# Changes to an antibody Fv at the helical face of a DUF2642 protein

The surface covered by the binder was an arginine-rich helical face and an adjoining hydrophobic strand on a DUF2642 domain-containing protein from Saccharibacillus. The binder was an antibody Fv, comprising the variable domains of a heavy chain (HC) and a light chain (LC). All structures and changes in binding described here were computed, and none was measured.

Target sequence: MERMGQFNRRRGLRREVLGRLYDSWFELAGEPVILTGDEINGEIERKLAYRYLAEKGLLRMSPVGDGSFEVSITVQGIDRIEMTTGENE

Starting binder: VH: EVQLQESGPSLVKPSQTLSLTCSVTGDSITGLYWNWIRKFPGNKLEYMGYILEEDYYNYNPSLKSRISITRDTSKNQYYLQLNSVTTEDTATYYCARSGYLKTLDYWGQGTTLTVSS VL: DVLMTQTPLSLPVSLGDQASISCRSSQSLRYFGGINYLEWYLQKPGQSPKLLIYKASNRASGVPDRFSGSGSGTDFTLKISRVEAEDLGVYYCFQSAHLPFTFGAGTKLELK

Co-folded model of the target and the binder:
Amino acid sequence: MERMGQFNRRRGLRREVLGRLYDSWFELAGEPVILTGDEINGEIERKLAYRYLAEKGLLRMSPVGDGSFEVSITVQGIDRIEMTTGENE
Amino acid sequence: EVQLQESGPSLVKPSQTLSLTCSVTGDSITGLYWNWIRKFPGNKLEYMGYILEEDYYNYNPSLKSRISITRDTSKNQYYLQLNSVTTEDTATYYCARSGYLKTLDYWGQGTTLTVSS
Amino acid sequence: DVLMTQTPLSLPVSLGDQASISCRSSQSLRYFGGINYLEWYLQKPGQSPKLLIYKASNRASGVPDRFSGSGSGTDFTLKISRVEAEDLGVYYCFQSAHLPFTFGAGTKLELK
């Protein structure tokens, strides 16, 4: 049960991160978001969530020279969010 | 069209546990945030917490370990449990949906709970 | 906790007046991607709160253009260009940039 709870928390965090990028993509008309190094690297579980999503090709991220990152959802990330929204399966 | 409806008791005695249900139609409760908010006498609103996934939730620290928010995706419902209530928990309780940028875009009609001996 | 200070707390008006409500936060509400995490809600008597303005300045679907939101960071304003009877009720600002999320105390828009 504790292991399943950990899996669920990690899934939730990845969905939160990707979902924020999804909503931001449409709010910002396709412009990437600028995220602080604290958002990306300030907590181990969040850092791993961003790394996981990037390795899966669901987001892109690039450092911008001040510890911040330029981050955007990919079309694969968009498809992932739209596939899971409204599902009860 | 998304609709949320709260259900549960209207009266609870001090020290008991409040349990409320939010039934959601027109949307699946997977993939978005499902929130609880309450309005005290005098029109003050307090944000209580949300659930996104099993084991992924956040609670207002003012409620500490008294609060629990859970969901049942097979019934398309989510729940509020508030332990050890006092008369200060008398309020109208709302369930509400938010997207990933946390805007509360659909609210239930509210259910008034009185805590009285 | 982020303190949300609304002024005024009570705003008596005549129909047709312009109304302006201020919301000030104790911390910047610029958060994910530089977006201002500030909403305005209206609660009419006997109803649940309804979204008017999201992310400081965007009108929600079905909200008349006489409502406008402005501001950034810590200082935000809701304006109603010509108050109508259906606009009466309590207006709340809400921040979701910092946990725990917090509401302003509300501004009651009422007929004088």

Numbering runs sequentially along each chain, rather than by an antibody scheme. Binder residues carry HC or LC, and unprefixed residues belong to the target. Initially, the HC loops lay along the helix from Gly5 to Asp23, while LC CDR-L1 reached from Arg20 to the strand at Val33 and Leu35. Each variant was built on, and compared with, the current lead, the best design up to that point.

## 1. HC Tyr33→Phe + HC Glu54→Pro

HC Tyr33, in CDR-H1, hydrogen-bonded to Glu16, while HC Glu54, in CDR-H2, only grazed Asn8. The pair of changes was predicted to be favorable for binding, and the variant became the current lead. HC Phe33 and HC Tyr100 now packed against Glu16, which gained a salt bridge from HC Lys102. HC Pro54 made no lasting contact. The charged partner may have more than replaced the hydroxyl, and proline may have stiffened the loop.

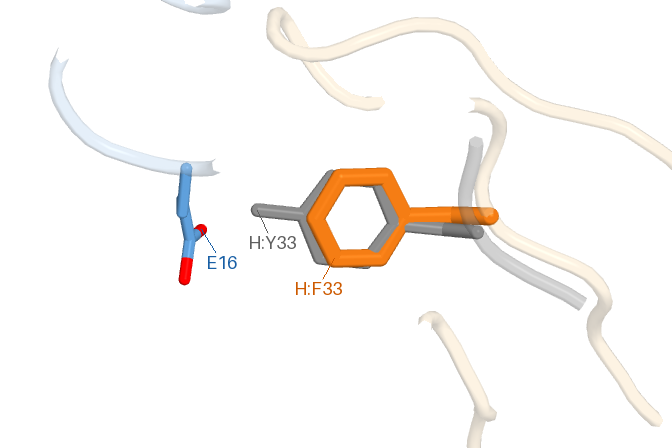
HC Tyr33→Phe beside Glu16, with the old side chain gray, the new one orange and target residues blue. Throughout, dashed lines are the polar contacts of just the one model drawn; the description keeps to bonds found in a majority of the models.

## 2. HC Leu52→Asp + HC Leu101→Arg

HC Leu52, in CDR-H2, rested on Arg15, and HC Leu101, in CDR-H3, on Arg20 and Asp23. Once these changes were made, the binder was predicted to bind far more loosely, and the lead was kept. No reliable bound structure emerged. Although each new charge had an opposite charge nearby, hydrophobic packing may have mattered more.

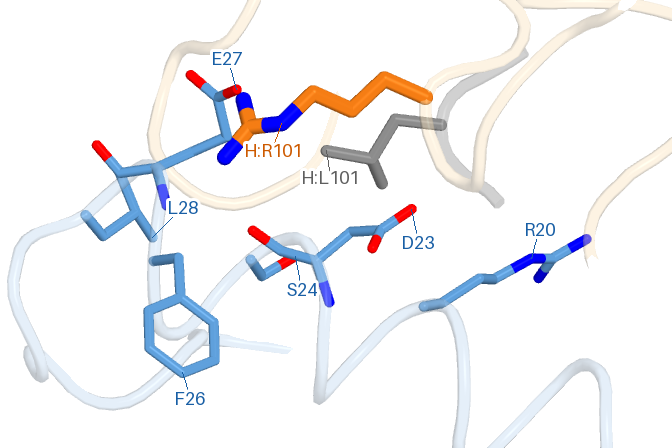
HC Leu101→Arg overlaid on the earlier pose, near Arg20, Asp23 and Glu27.

## 3. HC Tyr50→Asp + LC Tyr31→Arg

HC Tyr50, in CDR-H2, brushed Glu16, and LC Tyr31, in CDR-L1, hydrogen-bonded to Arg20. When introduced into the lead, the changes severely impaired predicted binding and were discarded. The binder could not be placed with confidence. Repulsion was plausible at either site, with an acid near Glu16 and a base near Arg20.

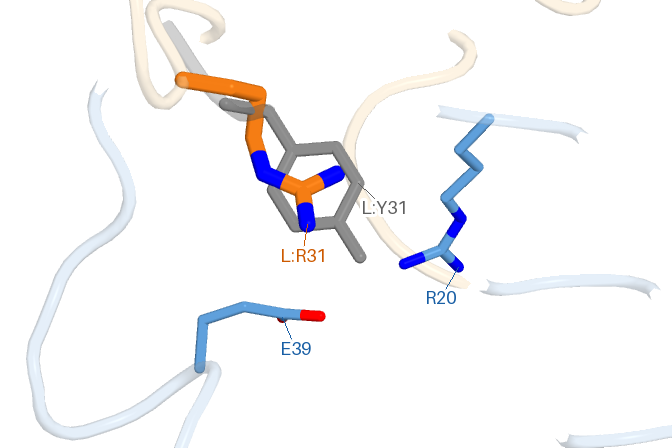
LC Tyr31→Arg overlaid on the earlier pose, near Arg20 and Glu39.

## 4. HC Tyr100→Asp + LC Phe32→Ile

HC Tyr100, in CDR-H3, lay across Arg15, Glu16, Gly19, Arg20 and Asp23, hydrogen-bonding to the last through its backbone. LC Phe32, in CDR-L1, covered Arg20, Leu21, Val33 and Leu35. What these changes produced was much weaker predicted binding, so the lead stood. The binding mode was left uncertain, perhaps because neither smaller side chain could cover the surface vacated by a ring.

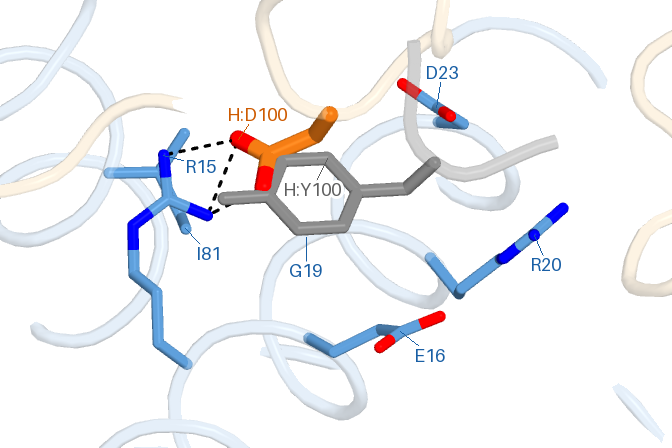
HC Tyr100→Asp with Arg15, Glu16, Gly19, Arg20 and Asp23.

## 5. HC Tyr100→Ser + LC Phe32→Trp

The same rings were changed, HC Tyr100 over Gly19 and LC Phe32 over Leu21 and the strand. Should this pair be adopted, the prediction indicated, the target would be held far more weakly, and it was set aside. No dependable complex was obtained. Serine probably left the helix uncovered, although its effect could not be separated here from that of tryptophan.

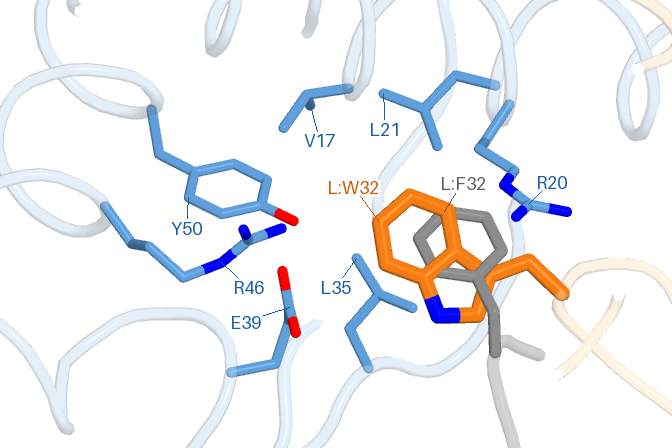
LC Phe32→Trp among Arg20, Leu21, Leu35, Glu39 and the target's Tyr50.

## 6. HC Leu101→Phe + LC Gly33→Ser

HC Leu101 packed against Arg20 and Asp23, while LC Gly33, in CDR-L1, skimmed Val33, Ile34 and Leu35. The combination was computed to be highly unfavorable for binding and was dropped. Without a trustworthy structure, the cause remained open: a rigid ring may have crowded the helix, or a hydroxyl may have suited the hydrophobic strand poorly.

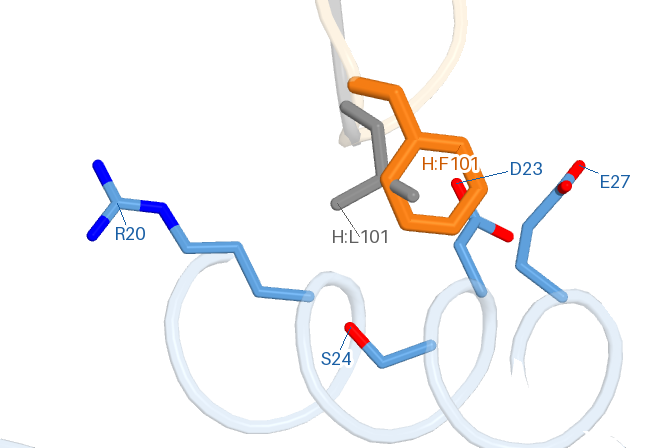
HC Leu101→Phe overlaid on the earlier pose, near Arg20, Asp23 and Ser24.

## 7. HC Tyr56→Arg + LC Tyr31→His

HC Tyr56, in CDR-H2, covered Gly12, Leu13 and Glu16 and hydrogen-bonded to that glutamate. LC Tyr31 hydrogen-bonded to Arg20. Once both were replaced, the binder was expected to bind much more loosely, and the lead was retained. Its position could not be resolved reliably. Arginine brought positive charge toward an already basic stretch, and the shorter histidine may have failed to reach Arg20.

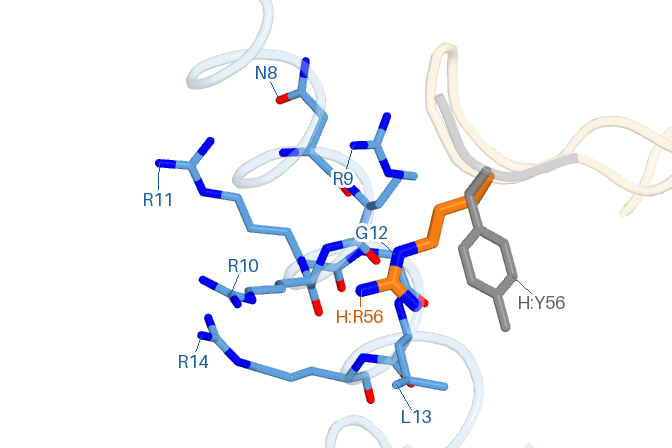
HC Tyr56→Arg overlaid on the earlier pose, near Arg9, Gly12 and Leu13.

## 8. HC Gly31→Arg + LC Phe32→Trp

HC Gly31, in CDR-H1, lightly touched Arg15 and Thr85, while LC Phe32 sat on Arg20, Leu21, Val33 and Leu35. When introduced together, the changes greatly improved predicted binding, and this variant became the current lead.

LC Trp32 kept those contacts, added Ser24 and Glu39, and hydrogen-bonded to the target's Tyr50. HC Arg31 only grazed Arg15, but neighboring HC Thr30 gained a backbone hydrogen bond to it, while HC Tyr100 stopped packing on Glu16. The larger indole, with its hydrogen-bond donor, offered the likelier explanation, though HC Arg31 may have contributed. This also pointed to HC Tyr100→Ser as the liability in variant 5.

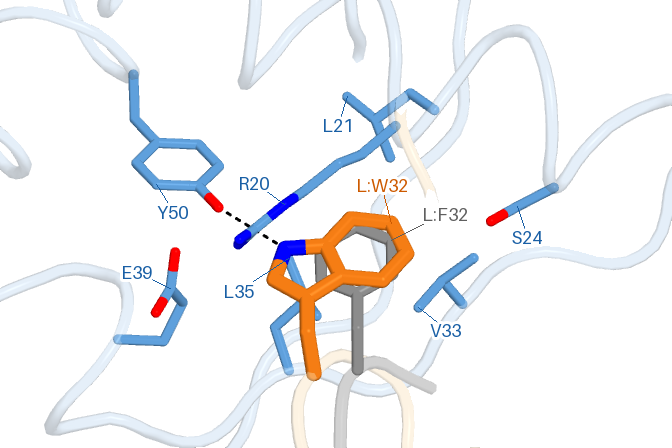
LC Phe32→Trp with Arg20, Leu21, Ser24, Val33, Leu35, Glu39 and the target's Tyr50.

## 9. LC Gly33→Ala + LC Tyr54→Gly

LC Gly33 made only glancing contact with the strand from Val33 to Leu35, as did the framework residue LC Tyr54 with Glu27. What this pair produced was tighter predicted binding, and it was carried forward into the current lead. LC Ala33 packed on Val33, LC Gly54 had no persistent contact, and HC Tyr100 regained Glu16. A methyl group plausibly suited the hydrophobic strand, but the contacts showed no clear benefit from removing the tyrosine.

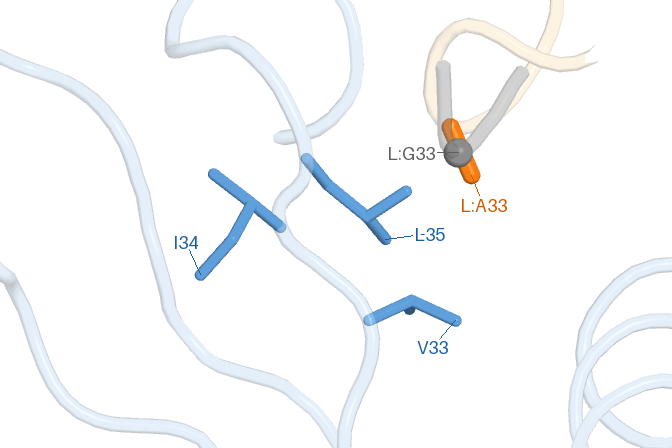
LC Gly33→Ala beside Val33, Ile34 and Leu35.

## 10. HC Leu52→Gln + HC Tyr100→Asp

In this lead, HC Leu52 rested on Gly12, and HC Tyr100 spanned the helix from Arg15 to Asp23. Were these changes adopted, the target was predicted to be held much more weakly, so they were rejected. HC Gln52 merely brushed Arg15, and HC Asp100 made no stable contact. The binder shifted, bringing HC Tyr56 onto Arg11 and HC Tyr57 onto Asn8, while HC Phe33 left Glu16 and HC Glu53 left Gly12. Glycines expose flat patches on a helix, which the polar replacements probably covered poorly.

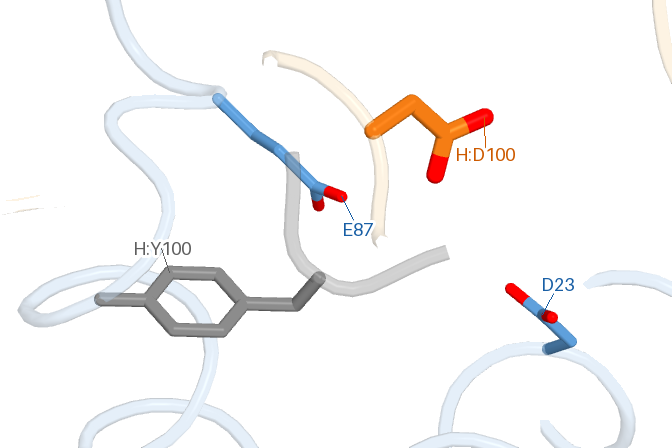
HC Tyr100→Asp with Asp23 and Glu87, the earlier binder being overlaid on the new pose.

## 11. HC Leu52→Ile + HC Pro54→Val

HC Leu52 packed on Gly12, and HC Pro54 lay at the edge of Asn8. The pair was predicted to be strongly unfavorable for binding, leaving the lead in place. HC Val54 reached Arg11 and HC Tyr100 hydrogen-bonded to Arg15, but HC Ile52 only grazed Arg15. HC Glu53 lost Gly12, and HC Asp55 lost Gly5. The β-branched side chains may have reshaped CDR-H2, suggesting that hydrophobicity alone was insufficient.

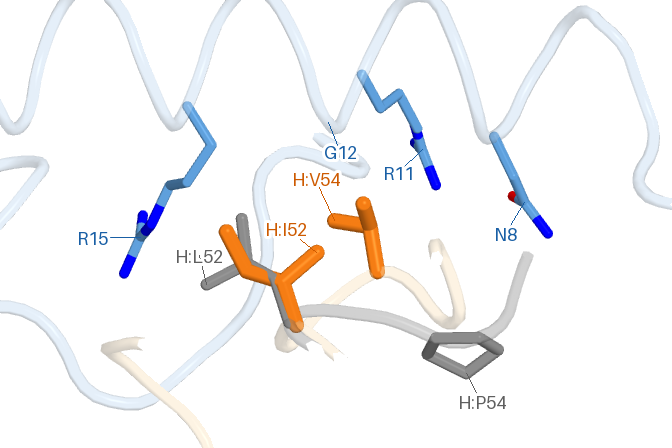
HC Leu52→Ile + HC Pro54→Val near Asn8, Arg11, Gly12 and Arg15, with the earlier binder overlaid on the new pose.

## 12. HC Tyr56→Gly + HC Leu101→Met

HC Tyr56 covered Arg9, Gly12 and Leu13 and hydrogen-bonded to Glu16, while HC Leu101 lay on Arg20 and Asp23. Once altered in this way, the binder was modelled as binding far more loosely, and the variant was discarded. HC Met101 preserved the leucine's contacts, whereas HC Gly56 held none steadily. HC Leu52 and HC Glu53 both left Gly12, and the latter lost its salt bridge to Arg15. The tyrosine had probably anchored the whole loop.

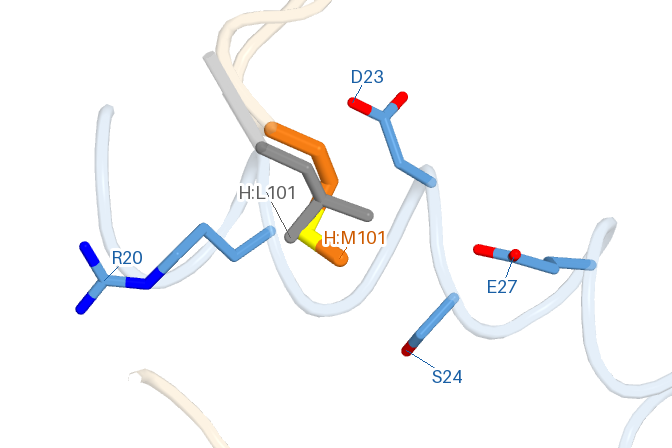
HC Leu101→Met with Arg20, Asp23, Ser24 and Glu27.

## 13. HC Leu52→Lys + LC Tyr37→Phe

HC Leu52 sat over Gly12, and LC Tyr37, in CDR-L1, brushed Arg20. When introduced, these changes sharply impaired computed binding and were not kept. HC Lys52 placed its charge near Arg15, and LC Phe37 made no lasting contact. LC Ala33 gained a backbone hydrogen bond to Glu39, but HC contacts with Gly12, Arg15 and Glu16 were lost. Repulsion probably compounded the loss of the leucine's fit.

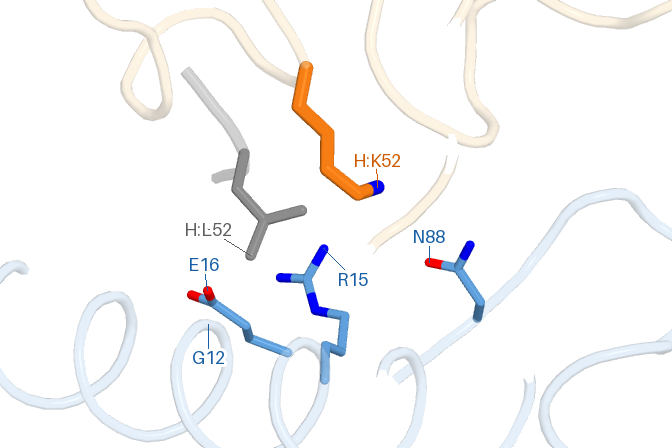
HC Leu52→Lys near Gly12, Arg15 and Glu16.

## 14. HC Phe33→Leu + HC Tyr56→Lys

HC Phe33 packed against Glu16, and HC Tyr56 hydrogen-bonded to it while covering Arg9, Gly12 and Leu13. What the replacements produced was far weaker predicted binding, and the lead remained. No credible arrangement of the complex was found. Lysine could in principle pair with Glu16, but losing the rings around that residue probably cost more.

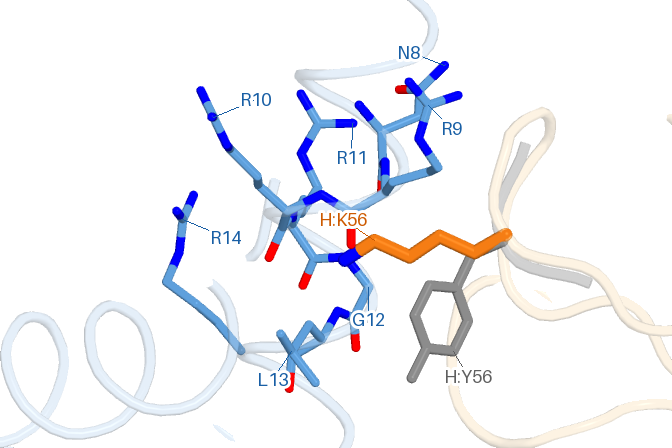
HC Tyr56→Lys overlaid on the earlier pose, near Arg9, Gly12 and Leu13.

## 15. HC Asp55→Ile + LC Tyr37→Trp

HC Asp55, in CDR-H2, packed on Gly5 and Asn8 and hydrogen-bonded to the latter, while LC Tyr37 grazed Arg20. Should the pair be adopted, the model indicated, the target would be held much more weakly, so it was passed over. HC Ile55, unable to make the side-chain hydrogen bond, hardly reached Asn8, and HC Glu53 left Gly12. LC Trp37 packed on Arg20, but its bulk may have displaced LC Tyr31, whose hydrogen bond to that arginine disappeared.

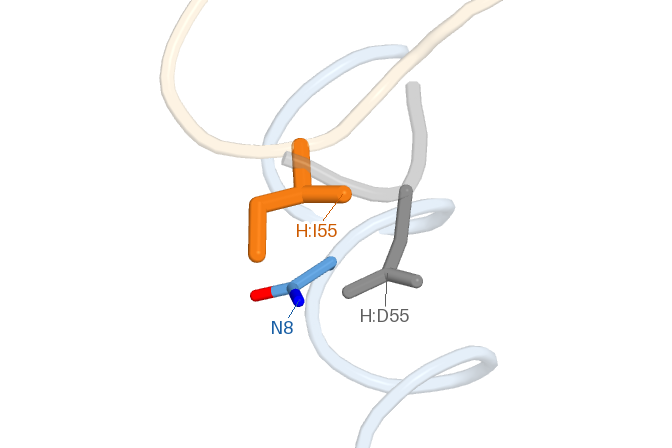
HC Asp55→Ile beside Asn8, with the earlier binder overlaid on the new pose.

## 16. HC Phe33→Tyr + LC Trp32→Phe

These changes restored the starting residues. HC Phe33 had packed on Glu16, and LC Trp32 had bridged helix and strand while hydrogen-bonding to the target's Tyr50. The reversal was predicted to be unfavorable for binding and was not adopted. HC Tyr33 recovered its hydrogen bond to Glu16, and HC Leu101 gained a backbone one to Asp23. However, LC Phe32 kept only Arg20, Leu21 and Leu35, and HC Tyr100 stopped packing on Glu16. The result was consistent with a benefit from the indole, without isolating it.

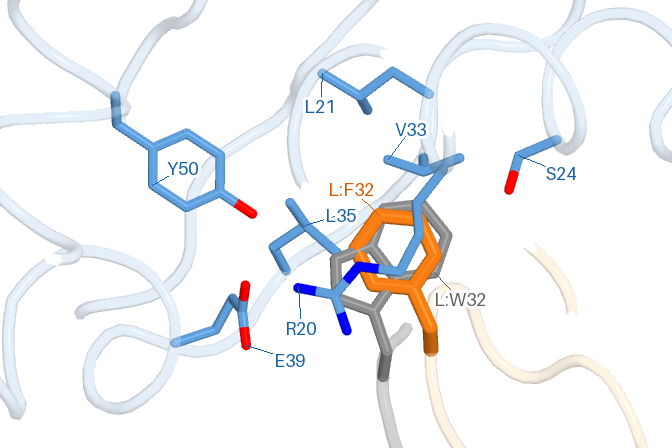
LC Trp32→Phe with Arg20, Leu21, Ser24, Val33, Leu35, Glu39 and the target's Tyr50.

## What the target wanted from a binder

The best design was variant 9, carrying HC Gly31→Arg + HC Tyr33→Phe + HC Glu54→Pro + LC Phe32→Trp + LC Gly33→Ala + LC Tyr54→Gly. Its interface was modelled confidently, and its predicted binding was far stronger than at the start.

Final binder: VH: EVQLQESGPSLVKPSQTLSLTCSVTGDSITRLFWNWIRKFPGNKLEYMGYILEPDYYNYNPSLKSRISITRDTSKNQYYLQLNSVTTEDTATYYCARSGYLKTLDYWGQGTTLTVSS VL: DVLMTQTPLSLPVSLGDQASISCRSSQSLRYWAGINYLEWYLQKPGQSPKLLIGKASNRASGVPDRFSGSGSGTDFTLKISRVEAEDLGVYYCFQSAHLPFTFGAGTKLELK

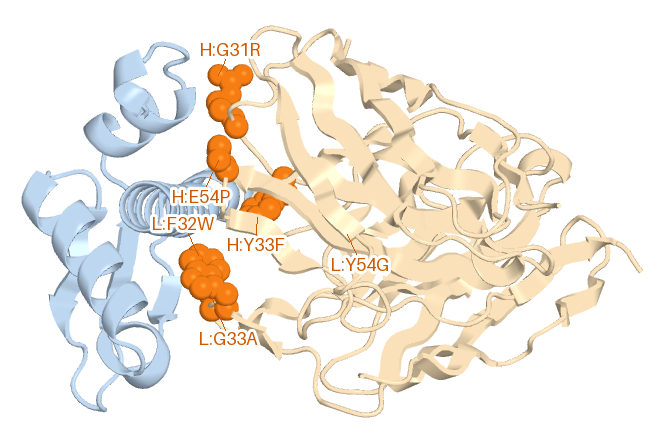
The final complex, with the target pale blue, the binder pale orange and side chains that differ from the start shown as orange spheres.

Because changes came in pairs, preferences at single positions remained inferences. Along the helix, the predictions favored broad rings over the exposed glycines, with HC Tyr56 at Gly12 and HC Tyr100 at Gly19, flanked by HC Leu52 and HC Leu101. The favored designs met the polar residues with specific partners: HC Asp55 at Asn8, HC Glu53 at Arg15, HC Tyr56 and HC Lys102 at Glu16 beside HC Phe33, and LC Tyr31 at Arg20. Where helix met strand, the predictions favored a large aromatic hydrogen-bond donor, LC Trp32, next to the small hydrophobic LC Ala33.

The predictions argued against trading the anchoring rings for small or charged residues, replacing HC Leu52 even with its isomer, crowding LC Tyr31, or putting positive charge in place of the residues that packed or hydrogen-bonded against the target's arginines.